How does a small helical protein grip a surface where greasy side chains lie among carboxylates, hydroxyls and amides? It must cover the nonpolar parts while leaving the polar groups with partners as good as the water they lose. Here that surface belongs to a DNA mimic protein DMP19 C-terminal domain-containing protein from Undibacterium sp. YM2, and the binder has 69 residues.

Target sequence: MSSREEMKKFIPVPDSIFAESDAHLVFESIYFHLLKLFDHQILSPELIDEYPDFPESAKTAWYLWHFAMEVSSSGLPDYLSNHCSSVQQIKLTRHALAVVAADELKMLLDAAIPFARDVAKEYGEFSVFPQDVWFEQFDVSSSWPEPDLIAETSLRLAGLPLSSLVGTYLRAHREELQCKGGGGV

Starting binder: MSRLERIAEKKLEKVADKSPELAERLIEMVERGSSKDEVVRVVYKHVEETGDLILLYNALFFVDYEFLR

Modelled complex:
């Protein structure tokens, strides 16, 4: 363990969250549980990776909540340019989409990434806060050569049950989220 | 204007589109020097009344930015 670790300890998810009848409510309740643990800090979602005590299913929920909220609010282009995280955050979100079997959304995200790299090519990476050059050069609605693909991703998110897929995944990982079984191997 | 500041302003605009009264309240509380905890409680109370999780996300983004600087 790092000598500077463990500002945050994972608090097990209470039993009552898993009594929810709808999977999307399980997802929402676990996200609110995580918000409390992070003192409502959402600007740097990738910081959850610095806490080895957090189970992978909690990290999956965290990345996918931020993805869903940003895309629903501002669209996929803004997610790729406004994201407070590194290229690693986008990789982790791609992985999380596969883990919850949101394969269509992952395919659409993967299709959009080359256009985000074209915008960021002078830096050799995806969007990295705080790059004012990114913002000034990046008019997502007019700069993207594939605007229909990007609009399709936003429509697919609105029409796909991502929150239910994540909730179903979280139910399947209940013991991990409750720190039961002791041996997270 | 920094990129993060521009994003936070856009998030506040989205809050105002859905709830002008919440956006005005957040600005007022920040300007008068309310604590982050006080502002966050106002956001959660409003969301409990509406159930709008996108509004929650946009409001928390703005609040988190304002108390970062």
């Amino acid at each position: 363990m790092s000598s500077r670790e463990e500002m945050k300890k994972f608090i097990p998810v209470p039993d009552s969250i898993f009594a929810e009848s709808d999977a999307h409510l399980v997802f929402e309740s676990i996200y609110f549980h995580l918000l409390k643990l992070f003192d409502h800090q959402i600007l740097s979602p990738e910081l959850i990776d610095e806490y080895p005590d957090f189970p992978e299913s909690a990290k999956t929920a965290w990345y996918l909540w931020h993805f869903a909220m940003e895309v629903s609010s501002s669209g996929l282009p803004d997610y790729l340019s406004n994201h407070c995280s590194s290229v690693q955050q986008i990789k982790l979100t791609r992985h999380a989409l596969a883990v919850v079997a949101a394969d269509e959304l992952k395919m659409l995200l993967d299709a959009a990434i080359p256009f985000a790299r074209d915008v960021a090519k002078e830096y050799g990476e995806f969007s990295v806060f705080p790059q004012d050059v990114w913002f000034e050069q990046f008019d997502v609605s007019s700069s993207w050569p594939e605007p229909d693909l990007i609009a399709e991703t936003s429509l697919r998110l609105a029409g796909l049950p991502l929150s239910s897929l994540v909730g179903t995944y979280l139910r399947a990982h209940r013991e991990e989220l409750q720190c039961k079984g002791g041996g997270g191997v | 204007m920094s990129r993060l500041e521009r994003i936070a302003e856009k998030k506040l605009e989205k809050v105002a589109d859905k709830s002008p009264e919440l956006a005005e309240r957040l600005i007022e509380m920040v300007e008068r020097g309310s604590s982050k905890d006080e502002v966050v409680r106002v956001v959660y109370k409003h969301v409990e009344e509406t159930g709008d999780l996108i509004l929650l996300y946009n409001a928390l983004f703005f609040v988190d930015y304002e108390f970062l600087r």

Every structure and every change in binding described here comes from calculation, with none observed in an experiment.

The binder meets the target mainly through helices 1 and 4, with help from helix 3. All substitutions are in the binder, and each mutant is compared with the parent, the best design up to that point.

The mutant p.Arg3Asn + p.Arg6Leu + p.Tyr57Glu is predicted to diminish binding. In helix 1, residue 3 moves its hydrogen bond from the backbone of target Ser81 to that of Asn82, and both new side chains touch target Val128. In helix 4, Glu57 replaces a ring that hydrogen-bonded to target Glu70 with a like charge. Repulsion is a plausible cost, though the substitutions are not tested separately.

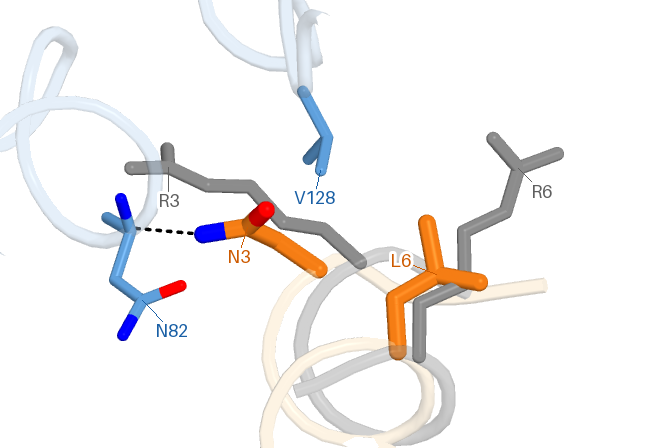
p.Arg3Asn + p.Arg6Leu near target Asn82 and Val128, with the old binder laid onto the new pose (old side chains gray, new orange, target blue). The close-ups each come from a single predicted structure, whose polar contacts are dashed; only those that persist from model to model count as bonds in the text.

The calculation strongly disfavors p.Arg3His + p.Tyr57Leu + p.Asp64Leu and yields no reliable binding geometry. In the parent, all three positions make hydrogen bonds, with Asp64 in helix 4 engaging the backbone of target Ile42 and Leu43. Leucine side chains cannot do this, but no single substitution can be blamed.

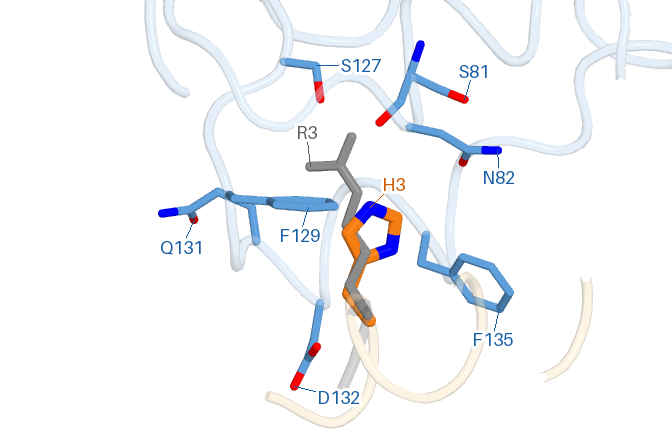
p.Arg3His near target Ser81 and Asn82, with the mutant laid onto the parent's pose.

In helix 4, p.Leu53Ile is expected to enhance affinity. Leucine lay against target Glu28, Phe32 and Trp65, whereas isoleucine rests on Met69. Branching closer to the backbone may fit this hydrophobic patch better. This mutant becomes the parent.

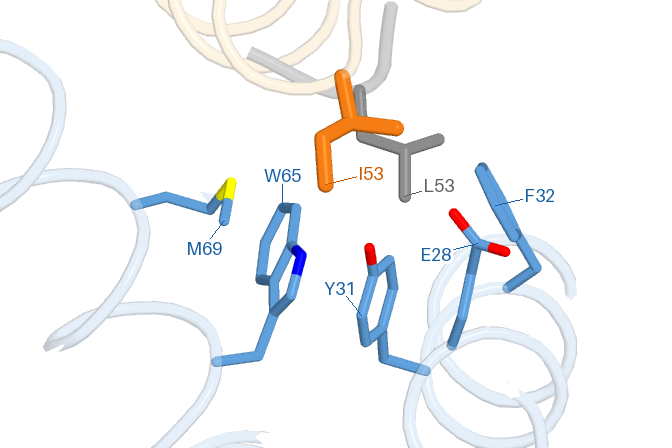
p.Leu53Ile among target Glu28, Phe32, Trp65 and Met69.

The helix 1 substitution p.Lys14Arg is disfavored by the calculation. Lysine hydrogen-bonded to the backbone of target Ser73; arginine instead bonds to Ser74 and forms a salt bridge with Asp78. The contacts do not readily explain the decline, so an added salt bridge is no guarantee of improvement.

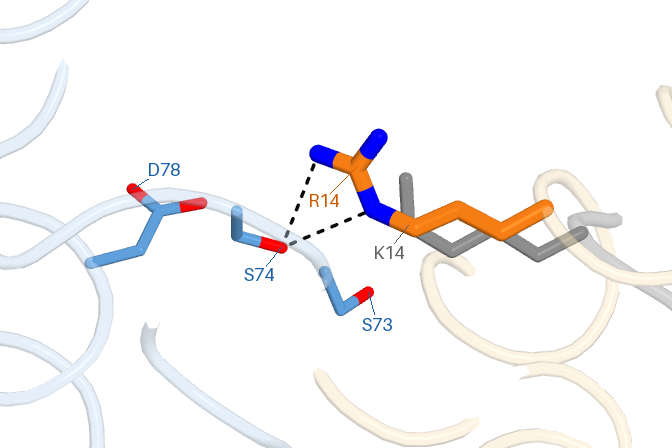
p.Lys14Arg beside target Ser73, Ser74 and Asp78.

Reduced affinity is expected for p.Leu56Arg in helix 4. Both side chains lie against target Phe32, but arginine probably pays to shed water from its charged tip at this nonpolar spot.

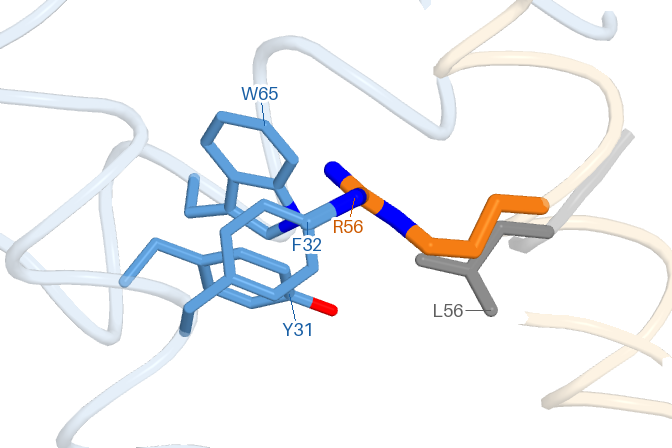
p.Leu56Arg near target Tyr31, Phe32 and Trp65.

One turn along, p.Leu60Val is predicted to leave binding about the same. Valine keeps leucine's contact with target His40 and exchanges Leu35 for Ile42. A smaller hydrophobe apparently suffices, but the parent keeps leucine.

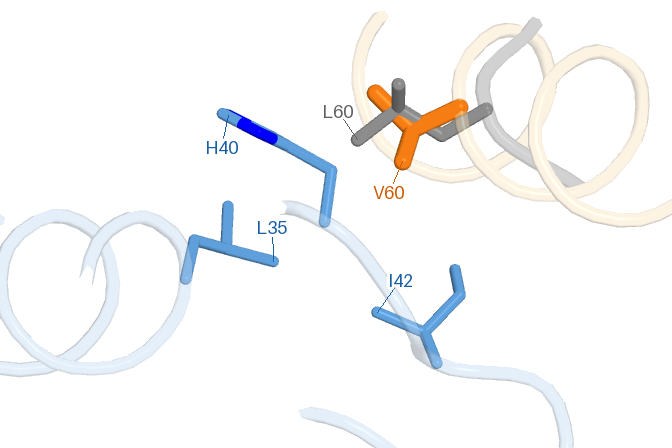
p.Leu60Val with target Leu35, His40 and Ile42.

With p.Tyr57Val, predicted binding diminishes sharply, and the binder can no longer be placed with confidence. Tyrosine spanned target Ile42, Trp65 and Met69 while hydrogen-bonding to Glu70. Valine has neither the reach nor the hydroxyl, which may also be relevant to the earlier leucine mutant.

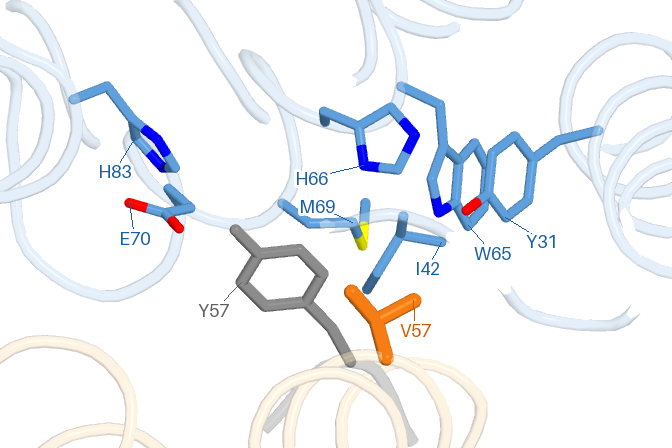
p.Tyr57Val with target Ile42, Trp65, Met69 and Glu70.

Also in helix 4, p.Phe61Asp is expected to reduce affinity greatly. Phenylalanine covered target Ile42, Leu43 and His83. Aspartate retains only Ile42 and brings a negative charge close to Glu70, so lost packing and repulsion probably add up.

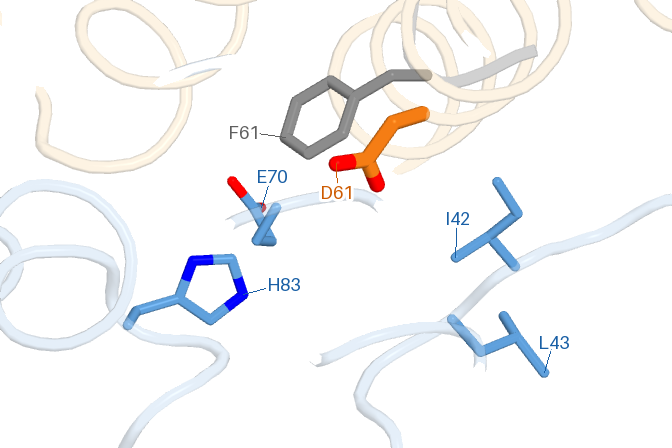
p.Phe61Asp among target Ile42, Leu43, Glu70 and His83.

The calculation is essentially indifferent to p.Asn58His in helix 4. Asparagine's hydrogen bond to target Ser73 gives way to a glancing contact, while the bonds from helix 1 rearrange. That hydrogen bond seems dispensable, although Asn58 stays in the parent.

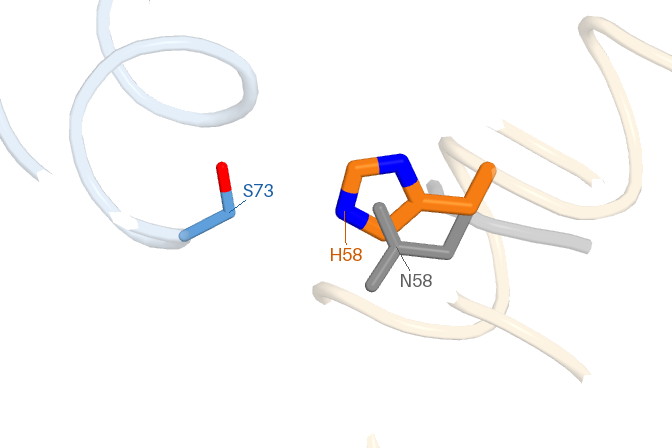
p.Asn58His beside target Ser73.

For p.Ile54Pro, the prediction is greatly diminished binding. Isoleucine sat against target Ser72 and Ser73, while proline only grazes Met69. Lacking a backbone NH, proline may also disturb helix 4.

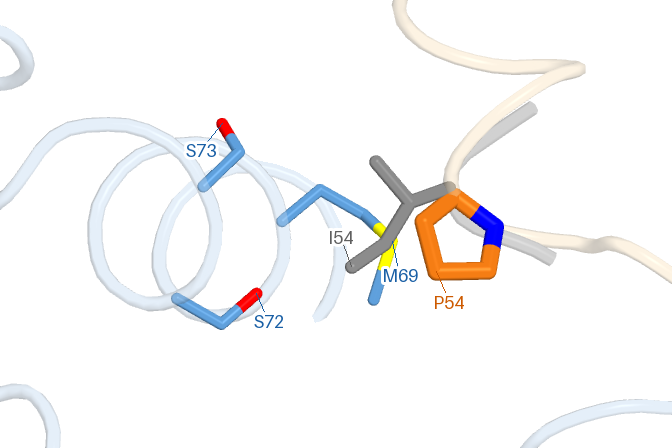
p.Ile54Pro near target Met69, Ser72 and Ser73.

Back in helix 1, p.Lys11Ile is strongly disfavored by the calculation. Lysine made a salt bridge with target Glu70 and a hydrogen bond to Ser74. Isoleucine makes no lasting contact, presumably because it is too short and nonpolar for these partners.

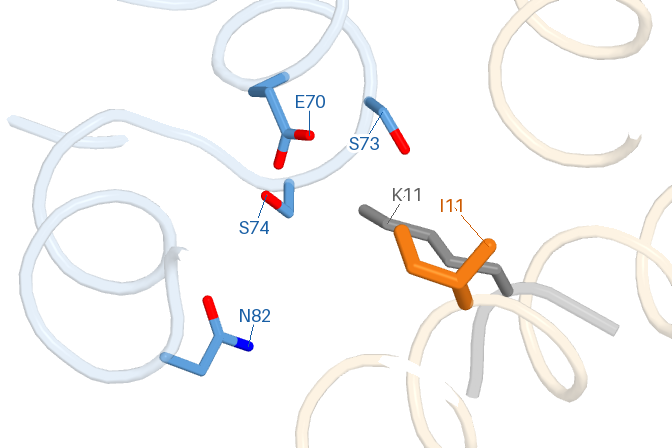
p.Lys11Ile near target Glu70, Ser73, Ser74 and Asn82.

At the same position, p.Lys11Tyr is predicted to boost binding. The salt bridge goes, but tyrosine lies against target Glu70 and hydrogen-bonds to both it and Asn82. Together with the isoleucine result, this suggests that reach and a polar tip matter more than charge. Tyr11 joins Ile53 in the parent.

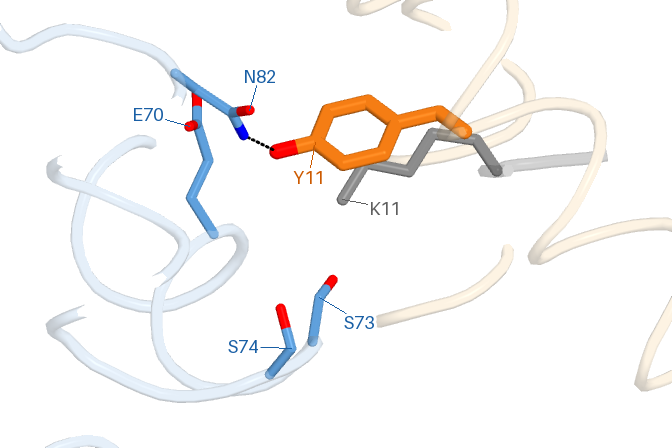
p.Lys11Tyr near target Glu70, Ser73, Ser74 and Asn82.

The combination p.Arg3Lys + p.Lys36Phe + p.Ile53Lys is expected to reduce affinity substantially. Residue 3 loses the hydrogen bonds it makes to target His83 and Ser86 in this parent. In helix 3, residue 36 swaps a bond to the backbone of target Asp39 for packing against Gln41. Lys53 gains a salt bridge with target Glu28 but leaves Tyr31 and Met69. Putting a charge in that hydrophobic patch may be costly, though its effect is not isolated.

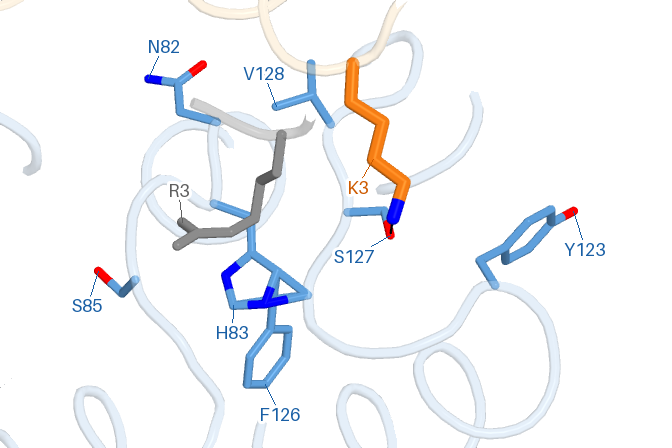
p.Arg3Lys near target His83, Ser127 and Val128.

The mutant p.Arg3Lys + p.Lys10Arg + p.Asn58Asp is heavily disfavored by the calculation. Lys3 shifts to the backbone of target Ser81 and the ring of Phe126. Arg10, in helix 1, preserves lysine's bonds to target Asp78 and Asn82, and Asp58 still bonds to Ser73. These modest changes do not explain so large a drop.

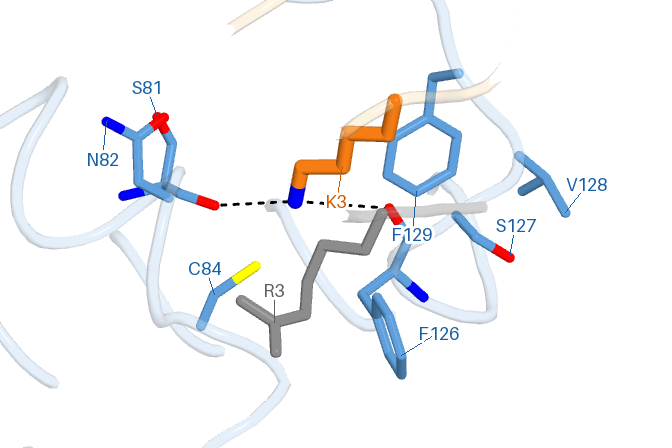
p.Arg3Lys near target Ser81, Asn82 and Phe126.

A steep reduction in affinity is expected from p.Leu60Ser, which gives no dependable model of the complex. The parent's leucine rests on target Leu35. Since valine was tolerated, the position seems to need some nonpolar bulk, which serine lacks.

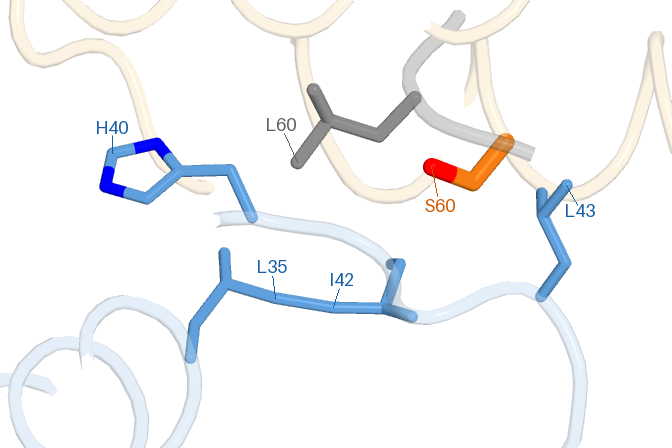
p.Leu60Ser with target Leu35, His40, Ile42 and Leu43.

On its own, p.Asn58Asp is predicted to diminish binding, so it may account for part of the earlier triple mutant's decline. The hydrogen bond to target Ser73 survives. Given that histidine was tolerated without that bond, the likely problem is a negative charge facing an acidic target.

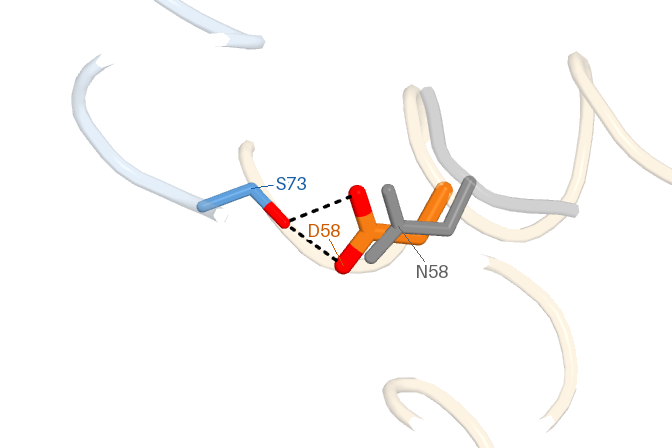
p.Asn58Asp beside target Ser73.

The calculation favors p.Arg3Lys + p.Tyr11Lys + p.Lys36Phe. Lys3 packs against target Asn82 and Glu125 in place of arginine's bonds to His83 and Ser86. Lys11 trades tyrosine's hydrogen bonds for the original salt bridge with target Glu70, and Phe36 only brushes target Asp39, His40 and Gln41. The contacts do not reveal the source of the gain, and no substitution can claim it alone. Lys3 and Phe36 also appeared in the disfavored mutant carrying Lys53, which adds to the suspicion of that lysine. All three substitutions are kept.

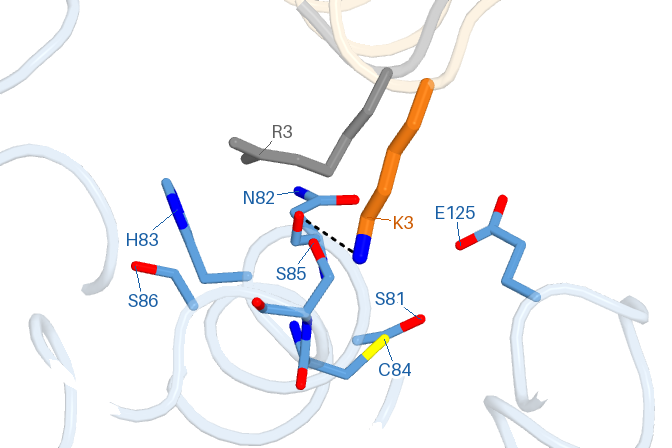
p.Arg3Lys near target Asn82, His83, Ser86 and Glu125.

This mutant is the best design of the series, with a confidently modelled interface and far stronger predicted binding than the starting binder. Since position 11 has returned to lysine, the net change is p.Arg3Lys + p.Lys36Phe + p.Leu53Ile.

Final binder: MSKLERIAEKKLEKVADKSPELAERLIEMVERGSSFDEVVRVVYKHVEETGDIILLYNALFFVDYEFLR

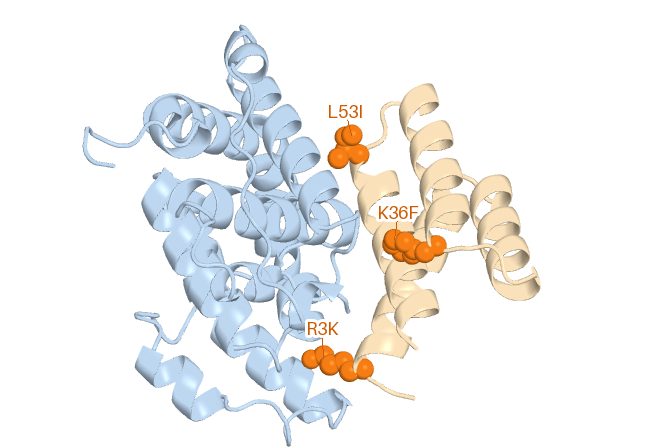
The final complex, with the target pale blue, the binder pale orange and side chains that differ from the start as orange spheres.

Against this target, the predictions favor a largely hydrophobic face on binder helix 4. Ile53 and Leu56 cover the patch around target Phe32, Ile54 lies against Ser72 and Ser73, and leucine or valine at 60 and Phe61 meet the region around Ile42. Between these positions, Tyr57 supplies a broad ring and a hydroxyl for target Glu70. On helix 1, they favor a long, polar-tipped residue at 11, lysine or tyrosine, that also reaches Glu70, and lysine over arginine at 14. Binder Tyr44, against target Phe32 and His40, and Asp64, bonded to the Ile42 backbone, persist in the final interface, although neither is tested alone.

The predictions argue against negative charge at binder positions 58 and 61, and probably 57, and against positive charge at 56, and probably 53. They also disfavor a short hydrophobe at 11 or 57, serine at 60 and proline at 54.